Side-chain changes in a minibinder for a cAMP-dependent protein kinase regulatory subunit

The target is a cAMP-dependent protein kinase regulatory subunit from Rhizobiaceae, or possibly one domain of it: MLLRDEVQLLRNIPYFKHVDPCKLKLLAFASQRATYKPGDILFRQGDGGDSAYVILSGKVDLLSGPPTGEVRIGEADSKSIIGEMSLLCHGPRRMTARAATEVETLRIAKDCLGKVMADSPRMSMEFSRALAERLRAMTTELDTVRLGQLSLVD

The starting design is a 65-residue minibinder: SMNLDIIFRRRRRGDRDPGNLPAIFAQVKRHIQRAHREAARDLEALRRSGVHPGVYRRLFIQLYF

Modelled complex:
Amino acid sequence: MLLRDEVQLLRNIPYFKHVDPCKLKLLAFASQRATYKPGDILFRQGDGGDSAYVILSGKVDLLSGPPTGEVRIGEADSKSIIGEMSLLCHGPRRMTARAATEVETLRIAKDCLGKVMADSPRMSMEFSRALAERLRAMTTELDTVRLGQLSLVD
Amino acid sequence: SMNLDIIFRRRRRGDRDPGNLPAIFAQVKRHIQRAHREAARDLEALRRSGVHPGVYRRLFIQLYF
Repeated sequence: MLLRDEVQLLRNIPYFKHVDPCKLKLLAFASQRATYKPGDILFRQGDGGDSAYVILSGKVDLLSGPPTGEVRIGEADSKSIIGEMSLLCHGPRRMTARAATEVETLRIAKDCLGKVMADSPRMSMEFSRALAERLRAMTTELDTVRLGQLSLVD
Repeated sequence: SMNLDIIFRRRRRGDRDPGNLPAIFAQVKRHIQRAHREAARDLEALRRSGVHPGVYRRLFIQLYF
């Protein structure tokens, strides 16, 4: 996949929607490309989280549970990013990511993103804004579910 | 309760305040980390209270991916 096509895919991701294309090109150039075959593991539950993965093509299954009883709890496909919360939050991976098809990724290491953002205050603010909005949306949804559950309990 | 609106309000005024940007980003990072921990606690409490497994799964994915 051409670098210009990768930059276009990155602009479809909410975190990068308003980022200068030149900075996205730098990020894509400095990031690691990897291809996975069906069944390959991108990362395992319990691993240290030091990178995010942009899915350039294919589908990734998200699994949770012990190795002898993993359950598929979701999926990610092209134009998706997974593991981005690990770039700001510490802790082990809470899920296993497994290629469901042939998958192409752009692996954005925490250190790589940090270097690019140190050179671009606008990119840092846009990335932080997008993460904050995601967490706010999550908190709002949690509150909605909690209030609905209380209504059912009576 | 995040105070990120104050930080991003400064950005809305354009580049007139180039101030202490490294400290601002550190503050934003701390707020995000705190909000993430709070959401994780709320989600776990919701799981213990018997929320539907499908709802729990979707929120779990949102929180960690």

None of these binders has been made or assayed; all structures and effects on binding are computed.

The first design carries I24Y in the binder's second helix, where Ile24 only grazes the target's Met125. Computed binding is about level with that of the starting design, which remains the template, the best design so far and the base for the next change. Tyr24 lies more fully against Met125, and the binder's first helix gains contacts with target Ala132, Arg136 and Thr139, but the added contact brings no evident benefit.

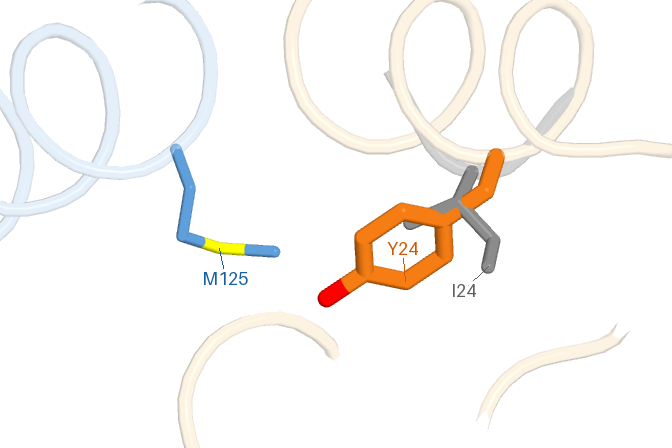
The I24Y change beside target Met125, with the old side chain in gray, the new one in orange and the target in blue. In every panel, a dashed line is a polar contact in that particular model; the text follows the consensus of the predictions, so the two can differ.

Further along the same helix, L46F replaces a leucine that rests on the target's Val145. This design underperforms the template in silico. It yields no reliable model of the complex, so its contacts cannot be read; the rigid ring may simply be too bulky for the site.

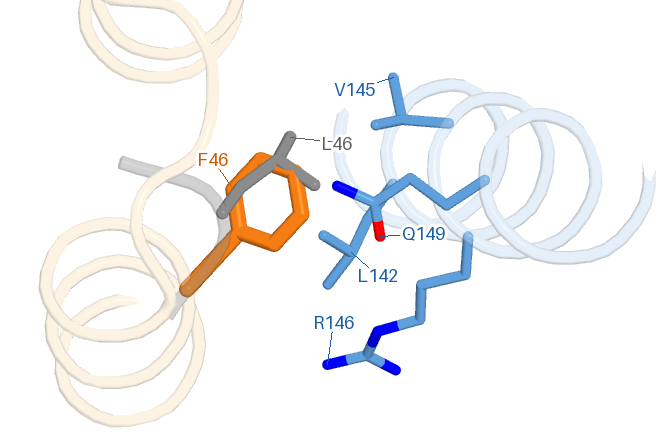
L46F, shown with target Leu142, Val145, Arg146 and Gln149.

R11Q+I32F alters binder Arg11, which leans on target Met125, and binder Ile32, which meets target Leu88 and Leu135. Computed binding holds steady, and neither change is kept. Gln11 hardly reaches Met125, while Phe32 spreads across target Met85, Cys89, Leu131, Arg134, Leu135 and Met138. Binder His36, Leu43 and Leu59 all lose some packing, so gains and losses may cancel.

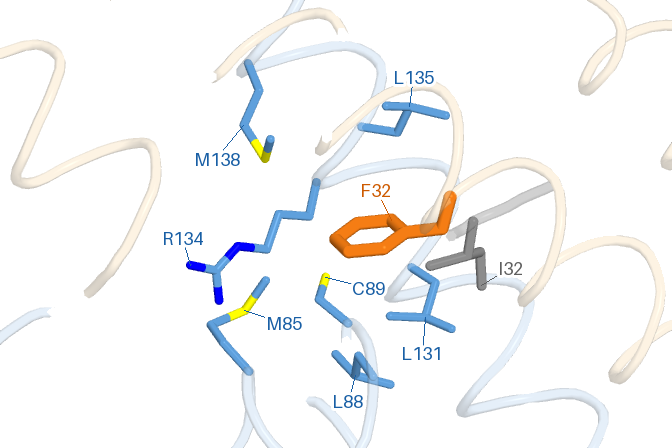
I32F among target Met85, Leu88, Cys89, Leu131, Arg134, Leu135 and Met138.

In the binder's third helix, R58W exchanges an arginine that forms a salt bridge with target Glu141. Computed binding goes down, and the change is dropped. The binder cannot be placed with confidence, but a large, neutral indole is plausibly a poor partner for the glutamate's negative charge.

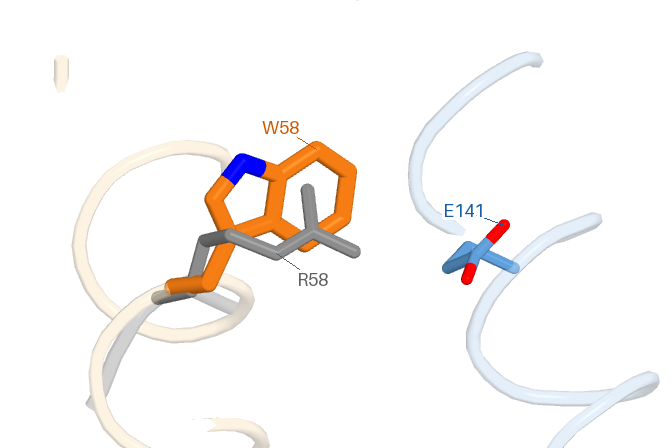
R58W next to target Glu141.

F65A shortens the binder's C-terminal residue. Phe65 contacts target Phe43, Leu62, Ile82, Gly83 and Met95, and its backbone hydrogen-bonds to target Arg134. The design outperforms the template in silico and takes its place. Ala65 still touches Met95 and forms a backbone-to-backbone hydrogen bond with Gly83, while binder Gln62 loses its hydrogen bond to target Glu141. Removing the ring probably lets the chain end settle against the target's main chain, which may be worth more here than broad hydrophobic contact.

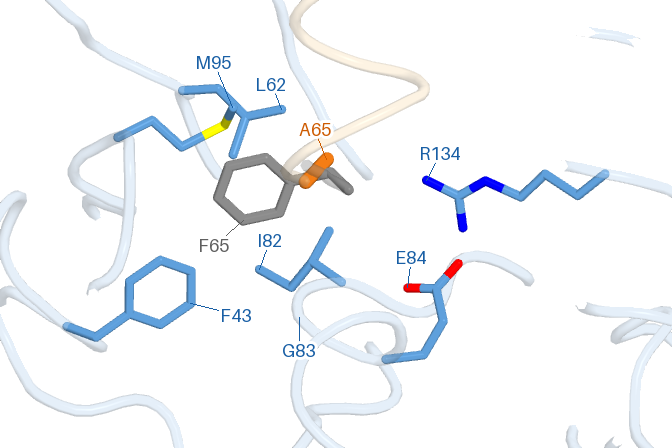
F65A with target Phe43, Leu62, Ile82, Gly83, Glu84, Met95 and Arg134.

On the template that now carries Ala65, Q33I replaces a second-helix glutamine that hydrogen-bonds to the backbone of target Leu88 and lies against Cys89. The two designs perform alike in silico, so Gln33 stays. Ile33 only brushes target Leu88, Cys89 and His90, and binder Met2 gains contact with target Leu135. The glutamine's hydrogen bond thus appears dispensable.

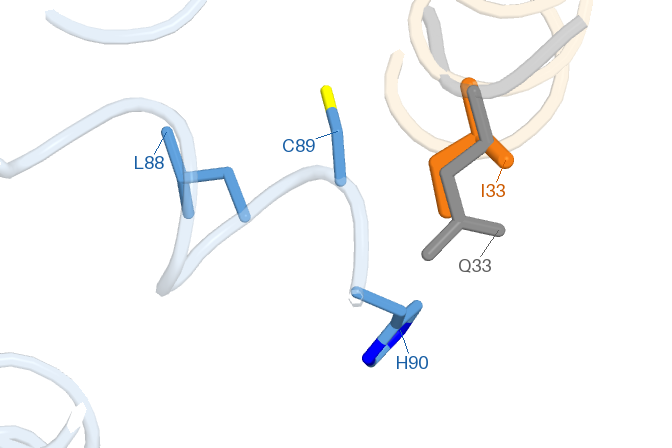
Q33I alongside target Leu88, Cys89 and His90.

S1D puts a negative charge at the binder's N-terminus, where Ser1 has no lasting contact with the target. Computed binding is essentially unchanged, as is the template. Asp1 finds no partner either, which likely explains the result, although binder Leu4 shifts from target Ala132 to Arg129.

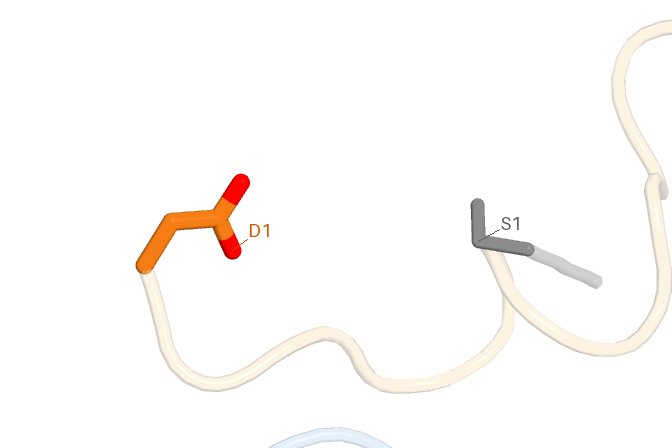
S1D, with the old binder laid onto the new pose and no target residue close enough to draw.

A35G removes a second-helix methyl group that lightly touches target Leu135. The design roughly matches the template in silico and is not carried forward. Gly35 makes no stable contact with the target. Glycine generally destabilizes helices, but no cost is apparent at this marginal position.

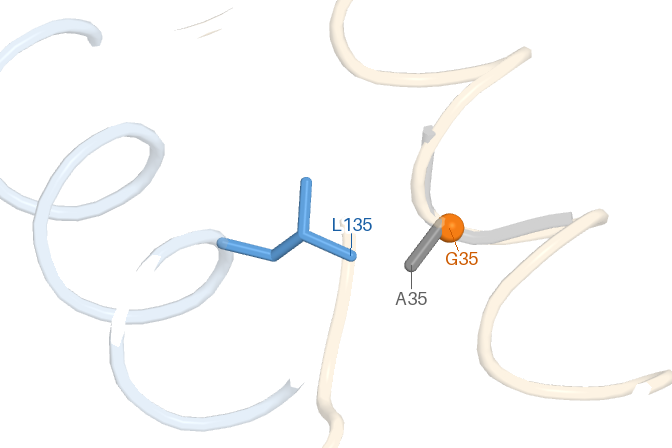
A35G near target Leu135.

F60W enlarges a third-helix ring that nestles against target Ile73, Arg94 and Met95. Here computed binding goes down, and Phe60 is retained. Trp60 still lies on Arg94 and hydrogen-bonds to its backbone, but it leaves Ile73 and Met95, and binder Tyr64 loses its own hydrogen bond to Arg94. The indole seems too large to sit where the phenyl ring does.

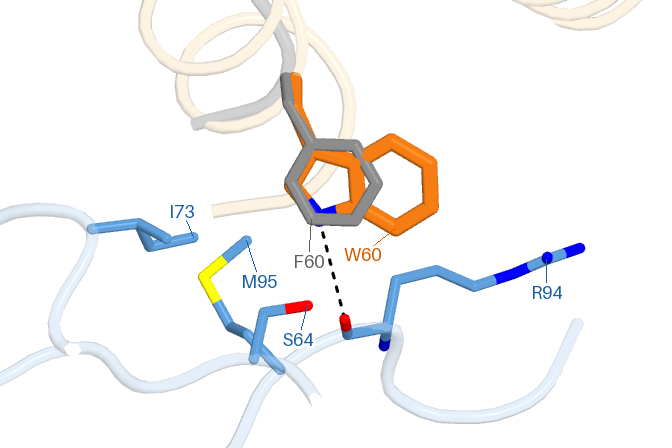
F60W with target Ser64, Ile73, Arg94 and Met95.

V51R lies in the loop between the binder's second and third helices, where Val51 makes glancing contact with target Val145 and Gln149. The design outperforms the template in silico by a wide margin and becomes the new template. Arg51 itself only skims target Gly148. Elsewhere, binder Asp5 gains a salt bridge with target Arg129, and binder Ala35 and Asp42 meet target Leu135 and Leu142, respectively, while binder Leu46, Val55 and Leu59 lose packing. These contacts do not explain so large a gain, though a charged side chain may suit a loop at the edge of the interface better than valine does.

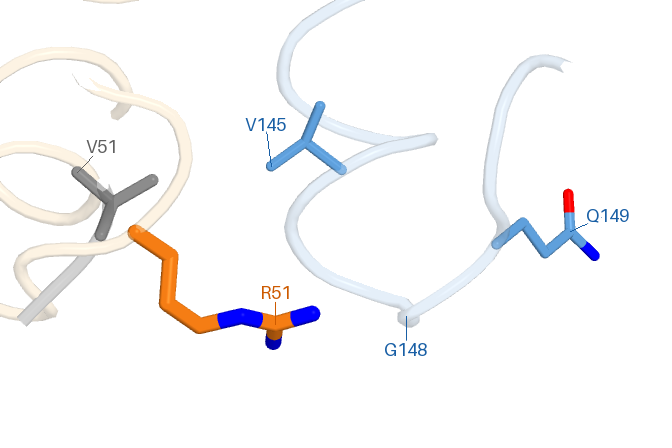
V51R beside target Val145, Gly148 and Gln149.

With Arg51 and Ala65 in place, A39V enlarges a second-helix alanine that is just within reach of target Leu135, Thr139 and Leu142. Computed binding hardly moves, and the template stands. Val39 and binder Leu59 both come to rest on target Met138, but the salt bridge from binder Asp5 to target Arg129 disappears, perhaps offsetting the new packing.

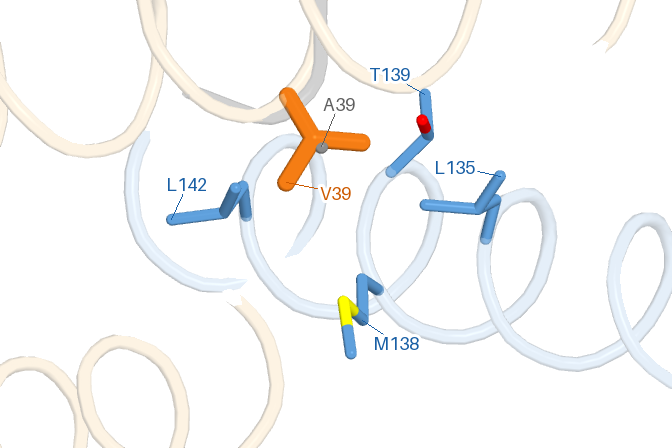
A39V facing target Leu135, Met138, Thr139 and Leu142.

R11L+A39V combines the same change at the loosely engaged Ala39 with one at binder Arg11, which has no persistent target contact in this template. Computed binding goes up, and both changes enter the template. Val39 again meets target Met138, while Leu11 lies against target Met125 and Arg129, and binder Leu4 and Phe8 shift their contacts along that target helix. Because A39V alone is neutral, the gain points to Leu11, by itself or together with Val39. Leucine plausibly offers the methionine a nonpolar partner while removing a positive charge near Arg129.

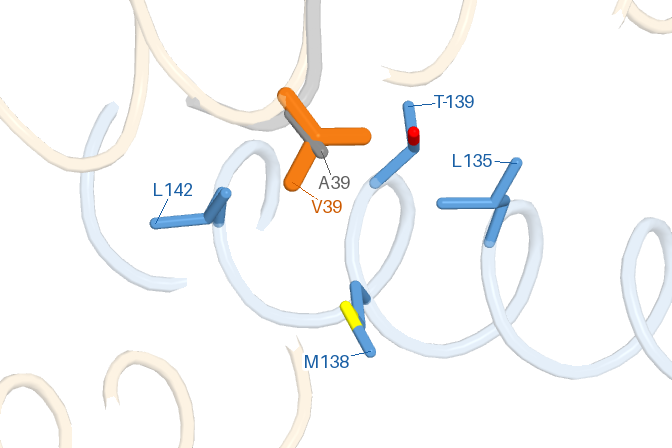
The A39V change of R11L+A39V, with target Leu135, Met138, Thr139 and Leu142.

L59Q introduces an amide in the third helix, where Leu59 sits against target Met138 and Leu142. Computed binding falls steeply, so the leucine stays. No dependable pose emerges for this design. The likely cause is that a polar group facing these hydrophobic side chains would shed water without gaining hydrogen bonds in return.

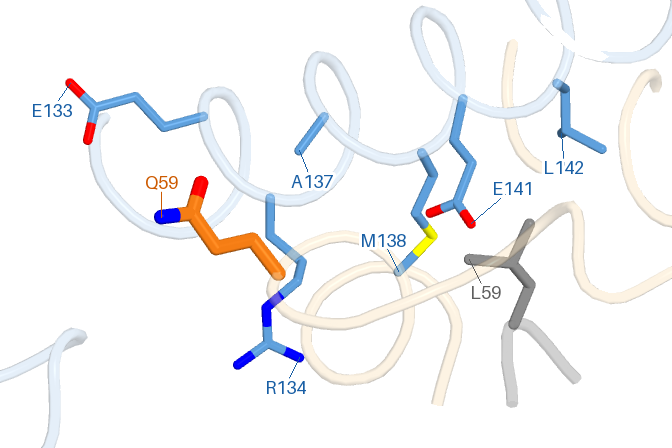
L59Q laid onto the earlier design's pose, with target Glu133, Arg134, Ala137, Met138, Glu141 and Leu142.

In the first helix, D15L replaces an aspartate that is salt-bridged to target Arg129. The design underperforms in silico and is set aside. Leu15 contacts target Pro121, Arg122 and Met125 instead, binder Leu21 loses touch with Met125, and binder Leu4 and Phe8 change partners. The new nonpolar contact apparently fails to make up for the lost charge pair and the rearrangement around it.

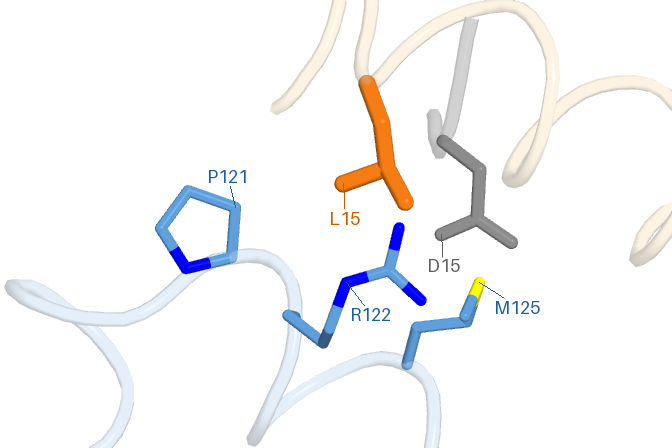
D15L with target Pro121, Arg122 and Met125, the old binder laid onto the new pose.

R58H returns to binder Arg58 and its salt bridge with target Glu141. Computed binding stays about the same, and the template keeps its arginine. His58 scarcely reaches Glu141, while binder Val55 and Gln62 gain contact with target Val145 and Met138, respectively. The salt bridge therefore seems inessential, and the earlier result with tryptophan may owe more to bulk than to charge, although the templates differ.

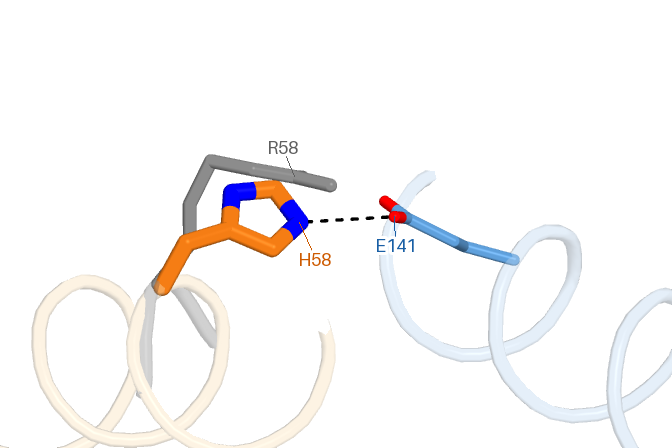
R58H next to target Glu141.

G19D adds a carboxylate to the loop between the binder's first and second helices, where Gly19 has no regular partner on the target. The design ties with the template in silico, and the glycine remains. Asp19 is no more engaged, which probably accounts for the result, although binder Tyr64 loses its hydrogen bond to target Arg94.

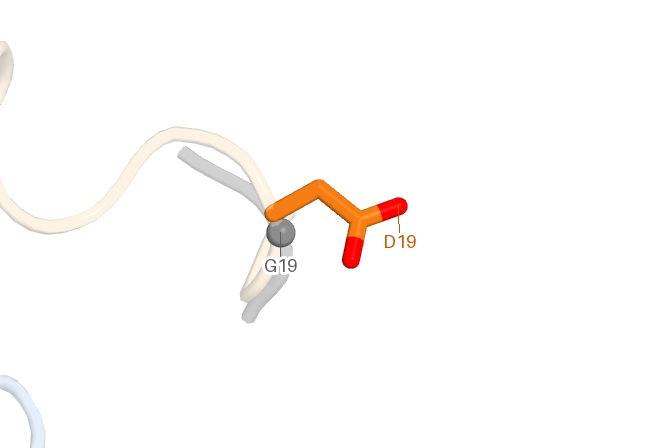
G19D, with no target residue near enough to be shown.

L4V+F60Y changes binder Leu4, which touches target Leu135 and Arg136, and binder Phe60, which touches target Ile73, Arg94 and Met95. The pair is on a par with the template in silico and is not adopted. Val4 retains only Arg136. Tyr60 hydrogen-bonds to the backbone of Arg94, as tryptophan does, yet also preserves the packing of phenylalanine. This suggests that the fit of the ring matters more than the hydrogen bond, though neither change is examined alone.

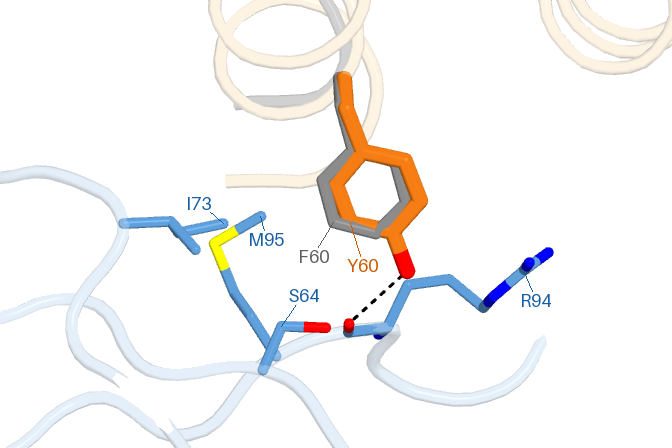
F60Y with target Ser64, Ile73, Arg94 and Met95.

R10M replaces a first-helix arginine in faint contact with target Met125. There is no appreciable shift in computed binding, and the template is unchanged. Met10 touches Met125 just as faintly, so this position is probably too peripheral for a nonpolar side chain to help.

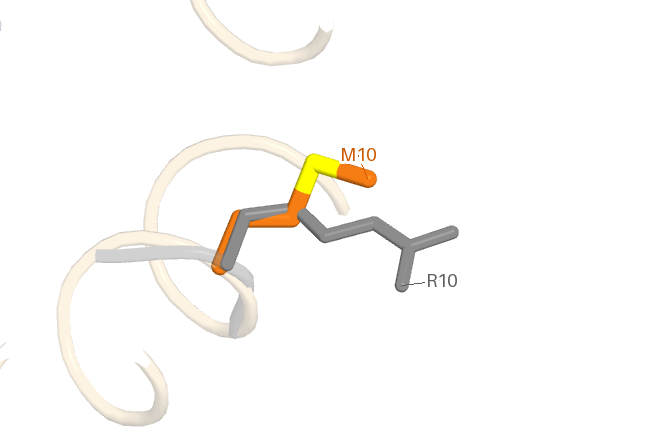
R10M, with no target residue close enough to appear.

The best design of the series carries R11L+A39V+V51R+F65A, has a confidently predicted interface and far outperforms the starting design in silico: SMNLDIIFRRLRRGDRDPGNLPAIFAQVKRHIQRAHREVARDLEALRRSGRHPGVYRRLFIQLYA

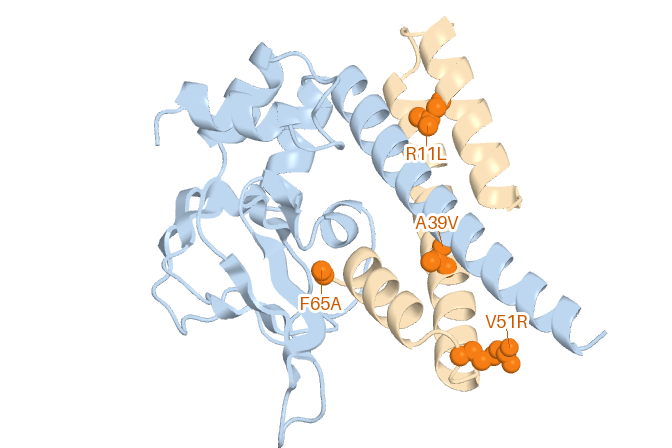
The whole final complex, with the target in pale blue, the binder in pale orange and the side chains that differ from the starting design as orange spheres.

The predictions favor a binder that lays nonpolar side chains along the target's helical surface from Pro121 to Leu142. Binder Leu11, Leu21 and Ile24 cover target Met125, Phe25 reaches target Leu88, and Val39, Leu46, Leu59 and Leu63 share the patch formed by target Met138 and Leu142. Binder position 59 most clearly calls for a hydrophobic side chain, and position 46 does better with leucine than with phenylalanine. Near the binder's C-terminus, the models prefer a single aromatic ring at position 60, against target Ile73, Arg94 and Met95, and a small residue at position 65, whose backbone can pair with target Gly83.

Charge is favored at binder position 15, where aspartate meets target Arg129, and at loop position 51, where arginine gives the largest computed gain for reasons the contacts leave open. Binder position 58, facing target Glu141, accepts arginine or histidine. The predictions argue against tryptophan at binder positions 58 and 60, against trading Asp15 for leucine and, above all, against a polar amide in place of Leu59.